# Side chains at the interface of a methyltransferase minibinder

A histidine on a short strand of the target presented both its ring and its backbone to the starting binder. The target was a SAM-dependent methyltransferase from Propionibacteriaceae, possibly a single domain of it, and the binder was a 64-residue miniprotein. All structures and binding effects here were predicted, and none was measured.

Target sequence: MSAQRAAAQCWQAIAAVLTGERPEPPARPDWRADSVADWLVSLGWDRQALGERRRHCQQERLVWPDRLPDDLASGLEFARYSALLAEVRRLLGVDGLPSAIHHGPRIIGPAEERLLREVPPHSVQS

Starting binder: SNMPFVKEIRRVLKLTDKQFARAKRQADRVASKYGNITEAYIDEENREYTFATELGFVITYKVQ

In silico complex, binder last:
């Protein structure tokens, strides 16, 4: 996998777990946390929006960060993903969550269902 | 430490010592492979527990 494709997969993985969406990354993604954070902000996912999503998930008993889809997890450069995600969360003010223990089953929400269930709408007719 | 998650799982699901040890090993393996556990879900009715990590991994085990 080329360095650009590996970075693009990582950017999509970060967007997926923070937002529940799989936006297309820029043509030349790098490995800089500020680049990923600026990209998310440009899509409307700033500190306020991510904070609101995190609180919503907590209130609704949805996991957050969201479940990473298997296709984005496959072949992911894990150490780079882990470090980049941690720094992006810090830059966007959604790091430092206390541990949470919930009594009752987890809820699979619309975003997770979408990520797990469907081929992206414009890719292939099935 | 994963012990707060595993202790609450033991308390709610009334795990035996063997089941508790297994849950501890499972939590430690999850954390080693998939990043720190930040959430746990304890399903008393189905006797299952779920670990969710900071990296977006969600793993469910049934009490055995």
């Amino acid at each position: 996998m080329s360095a650009q494709r590996a970075a693009a997969q990582c950017w999509q993985a970060i967007a997926a777990v923070l937002t529940g969406e799989r936006p297309e990354p820029p043509a030349r993604p790098d490995w800089r946390a500020d680049s990923v954070a600026d990209w998310l902000v440009s899509l409307g996912w700033d500190r306020q929006a991510l904070g609101e999503r995190r609180r919503h998930c907590q209130q609704e008993r949805l996991v957050w960060p969201d479940r990473l889809p298997d296709d984005l997890a496959s072949g992911l450069e894990f150490a780079r993903y882990s470090a980049l995600l941690a720094e992006v969360r810090r830059l966007l003010g959604v790091d430092g969550l206390p541990s949470a223990i919930h009594h009752g089953p987890r809820i699979i929400g619309p975003a997770e269902e979408r990520l797990l269930r469907e081929v992206p709408p414009h890719s292939v007719q099935s | 430490s994963n012990m707060p998650f595993v202790k609450e799982i033991r308390r709610v699901l009334k795990l035996t010592d063997k089941q508790f040890a297994r849950a501890k090993r499972q939590a430690d393996r999850v954390a080693s492979k998939y990043g720190n556990i930040t959430e746990a879900y304890i399903d008393e009715e189905n006797r299952e527990y779920t670990f969710a990590t900071e990296l977006g991994f969600v793993i469910t085990y049934k009490v055995q």

Binder residues 38–42 ran alongside the target's Ala100–Gly104, which includes that histidine, His102. The binder's first helix lay over target Ile101 and His103, while binder residues 55–58 met the region around target Leu68, Phe78 and Tyr81. Each mutant carried substitutions in the binder and was compared with the running best, initially this design.

## p.Glu54Leu and p.Leu55Ile

With p.Glu54Leu and p.Leu55Ile, computed binding went down sharply, and no reliable complex emerged. Binder loop residue Glu54 had only grazed the target, whereas Leu55 had rested against target Phe78, Tyr81 and Ser82. Isoleucine branches closer to the backbone and may have suited the loop poorly, although the lost charge could also have mattered.

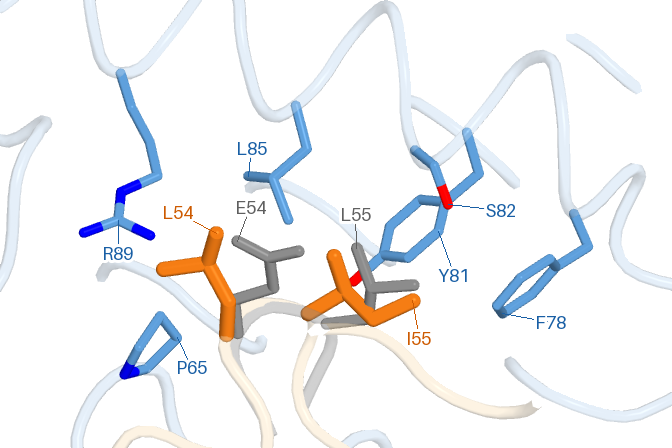
Close-up of p.Leu55Ile and p.Glu54Leu near target Phe78, Tyr81 and Leu85, with old side chains gray, new ones orange and target residues blue. Each close-up shows one of several predicted models, with close polar atoms joined by dashes; the discussion ignores those that don't recur across predictions.

## p.Phe5Tyr, p.Glu39Ala and p.Ala40Ser

The mutant combining p.Phe5Tyr, p.Glu39Ala and p.Ala40Ser raised computed binding and became the running best. In the binder's first helix, Tyr5 kept phenylalanine's contact with target Ile101 and added a hydrogen bond to Ser99. On the strand, Ala39 traded glutamate's hydrogen bonds with target Trp64 and His102 for packing against Ala100, while Ser40 preserved the backbone pairing. No single substitution could be credited.

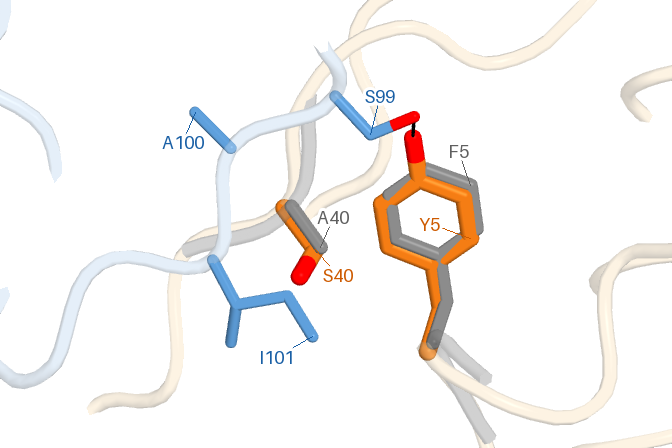
The p.Ala40Ser and p.Phe5Tyr substitutions beside target Ser99, Ala100 and Ile101.

## p.Tyr41Leu, p.Glu54Leu and p.Leu55Ile

Together, p.Tyr41Leu, p.Glu54Leu and p.Leu55Ile sent computed binding far down. Binder Leu41 still touched target Val63, His102 and Arg106, but lacked tyrosine's hydrogen bonds to the Arg61 and Val63 backbone. Binder Leu54 met target Arg89, and Ile55 lay against the helix bearing Tyr81. That loop pair had already fared badly, so position 41 was not necessarily responsible.

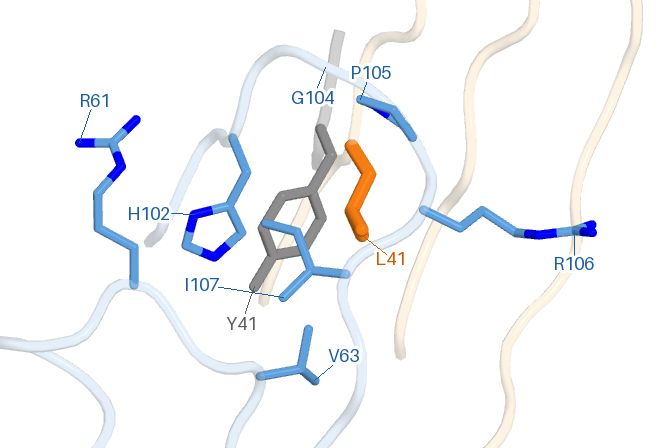
The p.Tyr41Leu substitution among target Arg61, Val63, His102 and Arg106.

## p.Tyr5Lys and p.Phe57Trp

Computed binding dropped steeply for p.Tyr5Lys with p.Phe57Trp, leaving the binder's placement uncertain. Lysine removed the ring that had covered target Ile101. Phe57, on the binder's third strand, had nestled among target Leu68, Ala73 and Phe78, where tryptophan may have been too bulky.

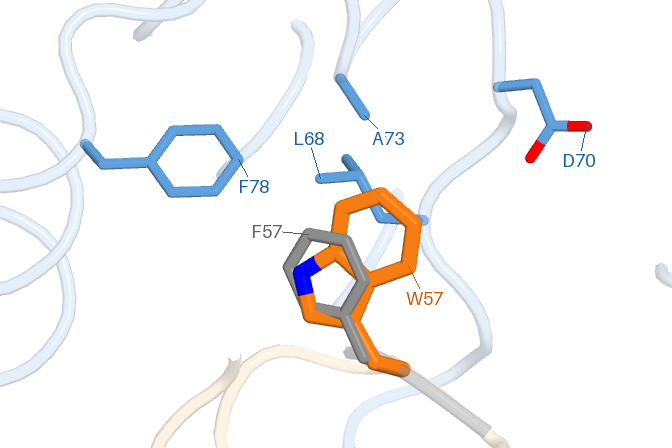
The p.Phe57Trp variant laid onto the earlier pose, near target Leu68, Ala73 and Phe78.

## p.Ser40Asn, p.Asp43Asn and p.Leu55Ser

A large fall in computed binding followed p.Ser40Asn, p.Asp43Asn and p.Leu55Ser, and the complex could not be modelled dependably. Binder Ser40 had paired with the target strand, and Asp43 had touched target Pro105. Serine at 55 offered little to replace leucine's nonpolar surface against target Tyr81, one plausible cause among several.

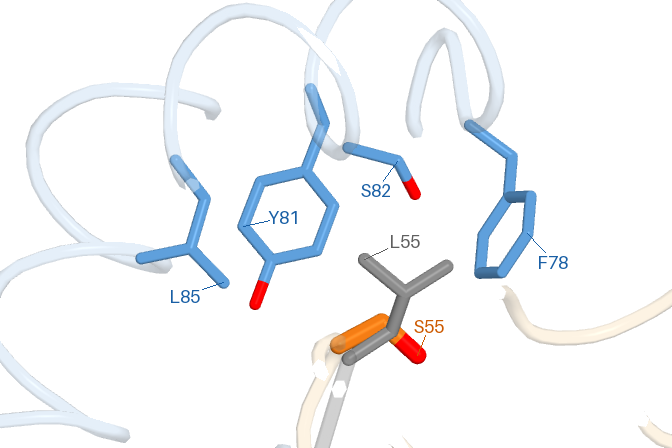
The p.Leu55Ser substitution facing target Phe78, Tyr81, Ser82 and Leu85.

## p.Ala39Leu and p.Tyr41Trp

With p.Ala39Leu and p.Tyr41Trp, computed binding went up, and both were carried forward. Binder Leu39 reached target Val63 as well as Ala100. Binder Trp41 gave up tyrosine's hydrogen bonds but lay against target Leu62, Val63, His102 and Arg106. These side chains project from the same face of the strand, and together they probably buried more nonpolar surface around Val63.

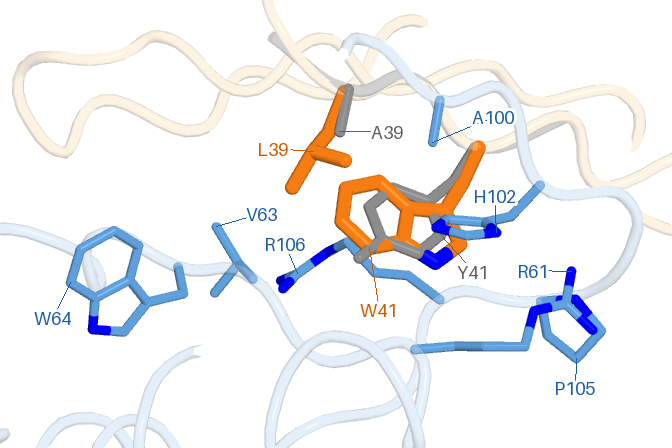
The p.Tyr41Trp and p.Ala39Leu substitutions around target Val63, Ala100, His102 and Arg106.

## p.Pro4Lys and p.Ser40Ala

Introducing p.Pro4Lys and p.Ser40Ala left computed binding about level, and the running best stood. Binder Pro4 had hardly reached target Ile101, and Lys4 formed a hydrogen bond to Ser99 without evident benefit. Binder Ala40 paired with target Ala100 and His102 just as serine had, suggesting that either small residue would serve.

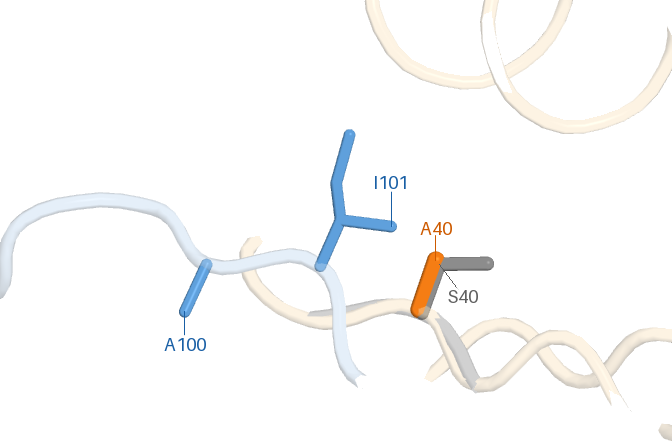
The p.Ser40Ala substitution next to target Ala100 and Ile101.

## p.Tyr5Asp, p.Glu8Lys and p.Asp43Gln

The combination of p.Tyr5Asp, p.Glu8Lys and p.Asp43Gln drove computed binding well down and gave no trustworthy docking. Binder Tyr5 and Glu8 had both covered target Ile101, with Glu8 also hydrogen-bonding to His103, while Asp43 had lain against Gly104 and Pro105. Replacing the ring with a charge and reversing the charge nearby may have unsettled the helix contact.

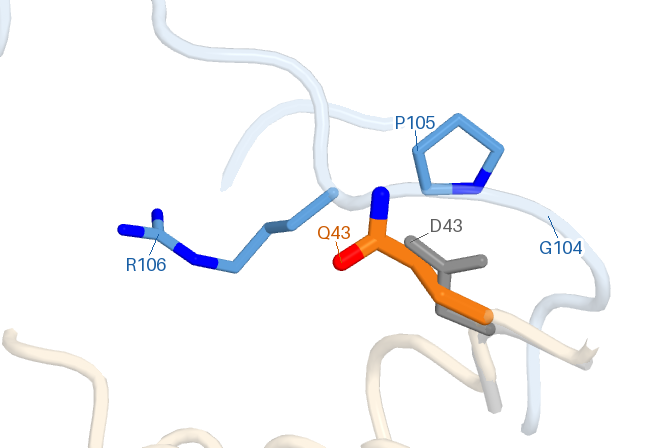
The p.Asp43Gln variant laid onto the earlier pose, by target Gly104, Pro105 and Arg106.

## p.Thr38His and p.Gly56Ser

For p.Thr38His with p.Gly56Ser, computed binding fell a long way, and the bound arrangement became unclear. Both original residues had made backbone hydrogen bonds, binder Thr38 to target Ala100 and binder Gly56 to target Leu68. Glycine permits close approaches and unusual backbone angles, so even serine might have disturbed the latter pairing.

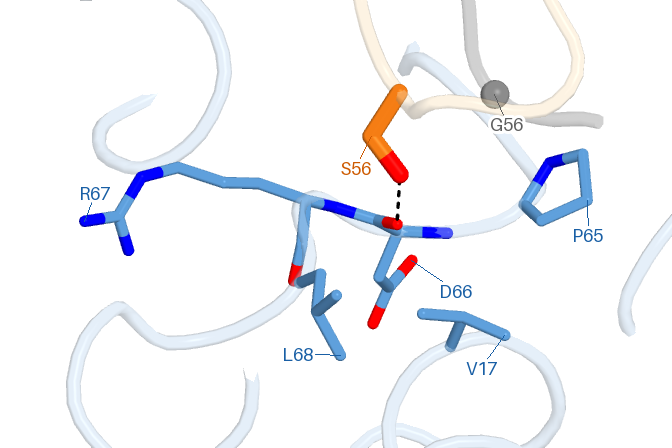
The p.Gly56Ser substitution near target Pro65, Asp66, Arg67 and Leu68.

## p.Thr38His and p.Ser40Ala

Pairing p.Thr38His with p.Ser40Ala brought computed binding up and gave a new running best. Binder His38 kept the backbone bond to target Ala100 and added contact with Leu97, while Ala40 maintained strand pairing. Alanine had appeared in a neutral mutant earlier, making histidine the likelier contributor, though it was never tested alone. The result also pointed to Ser56 as the previous mutant's problem.

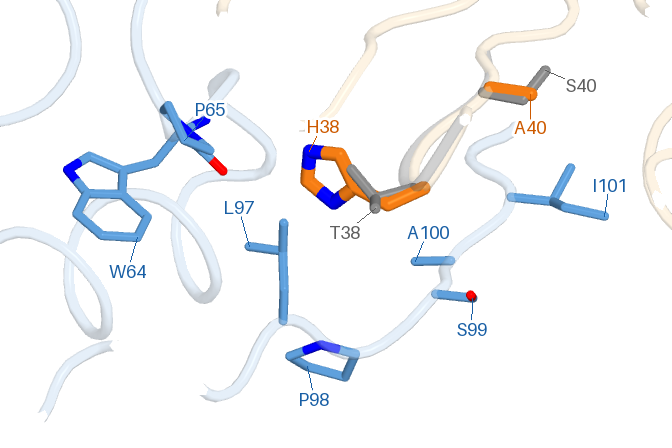
The p.Thr38His and p.Ser40Ala substitutions alongside target Leu97, Ala100 and Ile101.

## p.Ala40Pro and p.Asp43Thr

Computed binding went down heavily with p.Ala40Pro and p.Asp43Thr. Proline has no backbone NH to donate, and binder residue 40 lost its bond to target Ala100 while keeping that to His102. Binder His38 also let go of Ala100, and the first helix lost its hydrogen bonds to target Ser99 and His103. A new bond from binder Thr43 to the target's Gly104 backbone apparently could not offset this fraying.

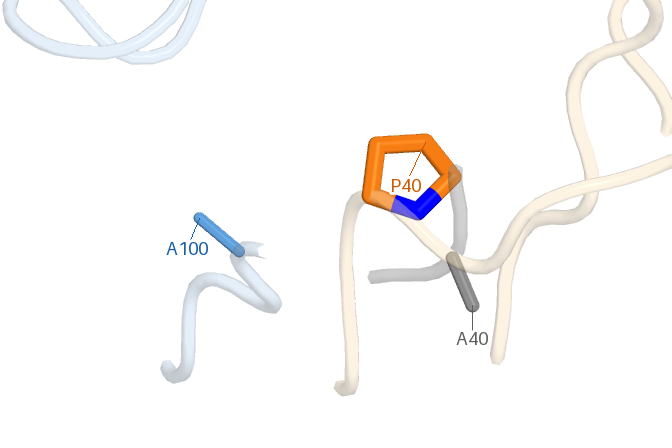
The p.Ala40Pro substitution at target Ala100, with the old binder laid onto the new pose.

## p.Glu54Asp, p.Gly56Asn and p.Phe57Tyr

The p.Glu54Asp, p.Gly56Asn and p.Phe57Tyr mutant showed a major drop in computed binding and no convincing bound structure. Binder Glu54 had been peripheral, but Gly56 and Phe57 had both engaged target Leu68. Asparagine may have crowded the backbone pairing, and tyrosine's hydroxyl may have been unwelcome in the nonpolar patch around target Ala73 and Phe78.

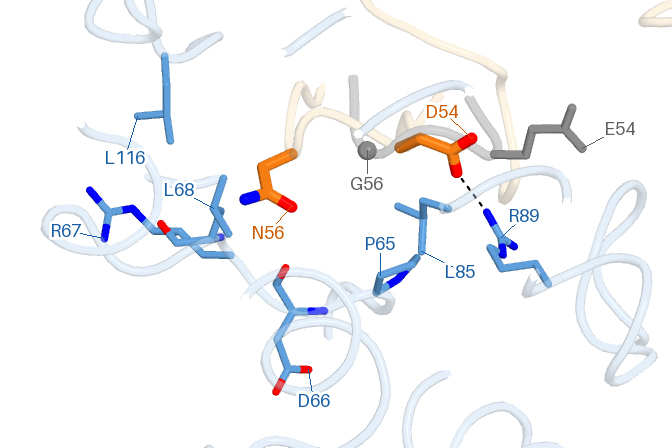
The p.Gly56Asn and p.Glu54Asp substitutions near target Pro65, Leu68, Leu85 and Arg89.

## p.Trp41Tyr and p.Leu55Asn

Combining p.Trp41Tyr and p.Leu55Asn lowered computed binding greatly, despite new hydrogen bonds. Binder Tyr41 bonded to the backbone of target Arg61 and Ile107, and Asn55 to target Ser82. However, leucine's contact with target Phe78 vanished, and binder Tyr5 lost its hold on target Ser99 and Ile101. Polar contacts seemed a poor exchange for nonpolar packing here.

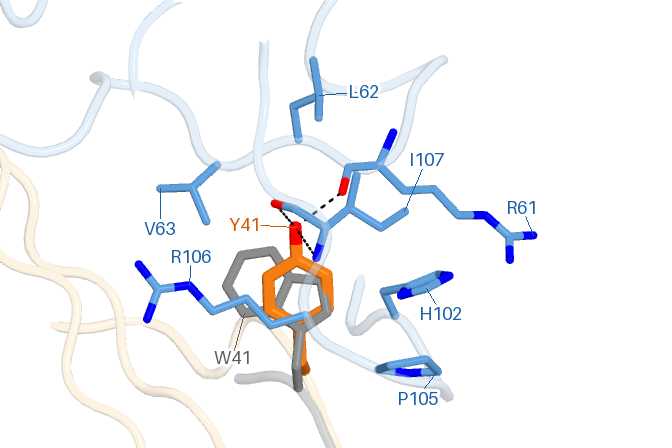
The p.Trp41Tyr substitution amid target Arg61, Val63, His102, Arg106 and Ile107.

## p.Val12Ala and p.Lys33Tyr

After p.Val12Ala and p.Lys33Tyr, computed binding scarcely moved, and neither was retained. In the binder's first and second helices, residue 12 merely brushed target His103 and residue 33 merely brushed target Phe78, both before and after. Their marginal positions probably explained the indifference.

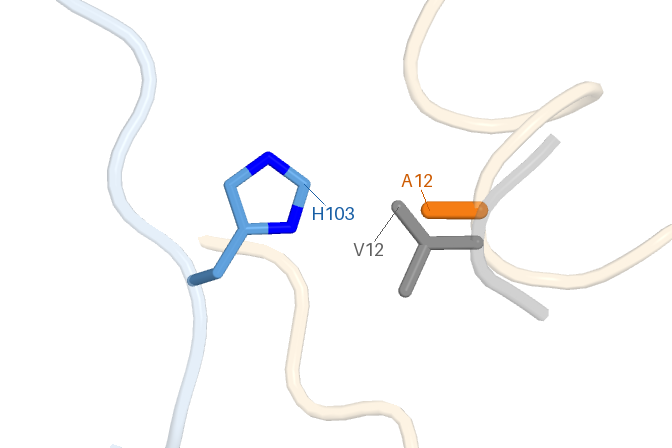
The p.Val12Ala substitution beside target His103.

## p.Ala40Phe, p.Ala52Ile and p.Gly56His

Computed binding plunged with p.Ala40Phe, p.Ala52Ile and p.Gly56His, and the prediction gave no dependable placement. Binder Ala40 and Gly56 had paired with the target's backbone, while Ala52, on the second strand, had sat just at the edge of target Val63. All three side chains grew, so crowding was plausible but could not be localized.

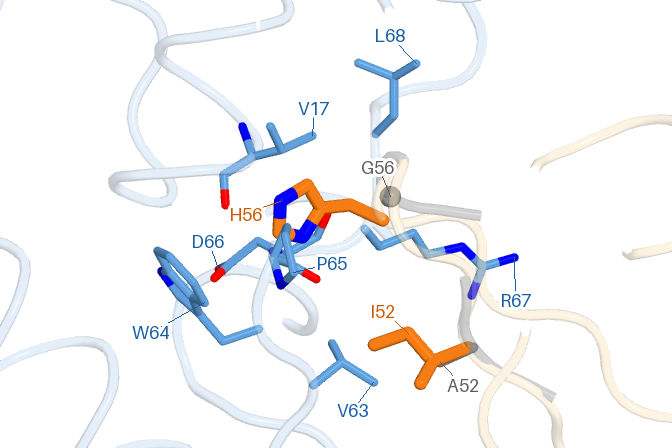
The p.Gly56His and p.Ala52Ile variant laid onto the earlier pose, near target Val63, Arg67 and Leu68.

## p.Tyr5Phe and p.Trp41Phe

With p.Tyr5Phe and p.Trp41Phe, computed binding went far down. Binder Phe41 kept tryptophan's partners and also touched target Arg61, but Phe5 made no consistent contact. Binder Glu8 lost target Ile101 and His103, and binder His38 lost its bond to Ala100. Phe5 had touched the target in the starting design, so the missing hydroxyl alone was an unlikely explanation.

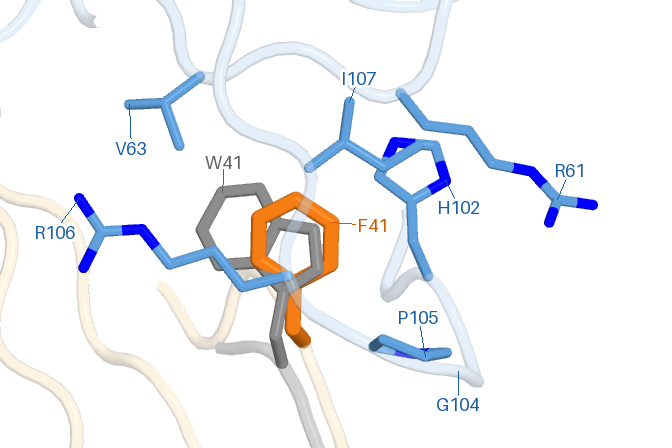
The p.Trp41Phe substitution among target Arg61, Val63, His102 and Arg106.

## p.Tyr5Trp and p.Tyr34Phe

The substitutions p.Tyr5Trp and p.Tyr34Phe brought computed binding down. Binder Trp5 spread over target Ser99, Ala100 and Ile101 but lacked tyrosine's hydrogen bond to Ser99, which may have mattered more than ring size. Residue 34, in the binder's second helix, only skimmed target Phe78 in either form, though an effect on the binder's fold remained possible.

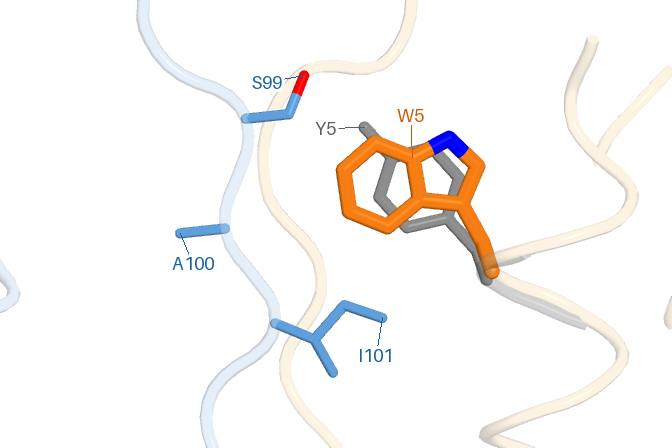
The p.Tyr5Trp substitution over target Ser99, Ala100 and Ile101.

## p.Tyr5Phe and p.His38Asp

Computed binding declined for p.Tyr5Phe with p.His38Asp. Binder Phe5 touched target Ser99 and Ile101 without a hydrogen bond, and Asp38 kept its backbone bond to target Ala100 but lost Leu97. Either loss could have contributed, and a new bond from binder Trp41 to the target's Arg61 backbone did not appear to compensate.

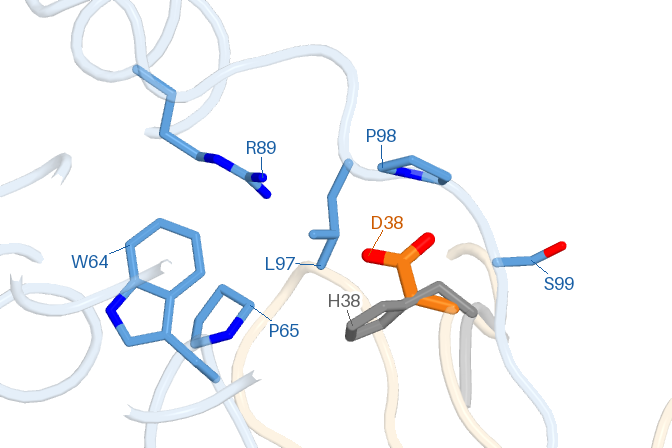
The p.His38Asp substitution near target Trp64, Leu97, Pro98 and Ser99.

## The final design and what the predictions favored

The best design overall was the mutant made with p.Thr38His and p.Ser40Ala. Its computed binding was far above that of the start, and its interface was predicted with confidence. The net substitutions were p.Phe5Tyr, p.Thr38His, p.Glu39Leu and p.Tyr41Trp, since position 40 had returned to alanine.

Final binder: SNMPYVKEIRRVLKLTDKQFARAKRQADRVASKYGNIHLAWIDEENREYTFATELGFVITYKVQ

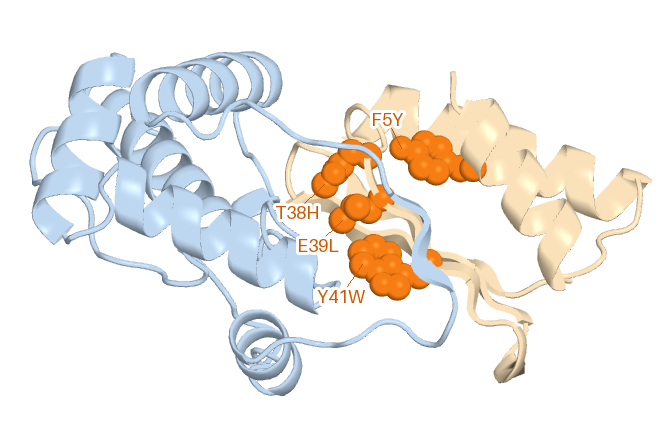
The whole final complex, with the target pale blue, the binder pale orange and side chains that differ from the start as orange spheres.

The predictions favored unbroken backbone pairing between binder residues 38, 40 and 42 and target Ala100, His102 and Gly104, with alanine or serine at 40. Along that strand they favored histidine at 38 against target Leu97, leucine at 39 against Val63, and tryptophan at 41 across Val63, His102 and Arg106. In the binder's first helix, Tyr5 and Glu8 covered target Ile101 and supplied hydrogen bonds to Ser99 and His103.

At the other patch, the predictions favored keeping binder Leu55 against target Phe78 and Tyr81, Gly56 paired with Leu68, and Phe57 in the nonpolar cluster beside it. Every mutant that altered any of these three lost much of its computed binding. Because substitutions always came in groups, the cautions remained inferences, but they argued against proline or bulk at 40, charge at 5, polar residues at 55, any side chain at 56 and a larger side chain at 57.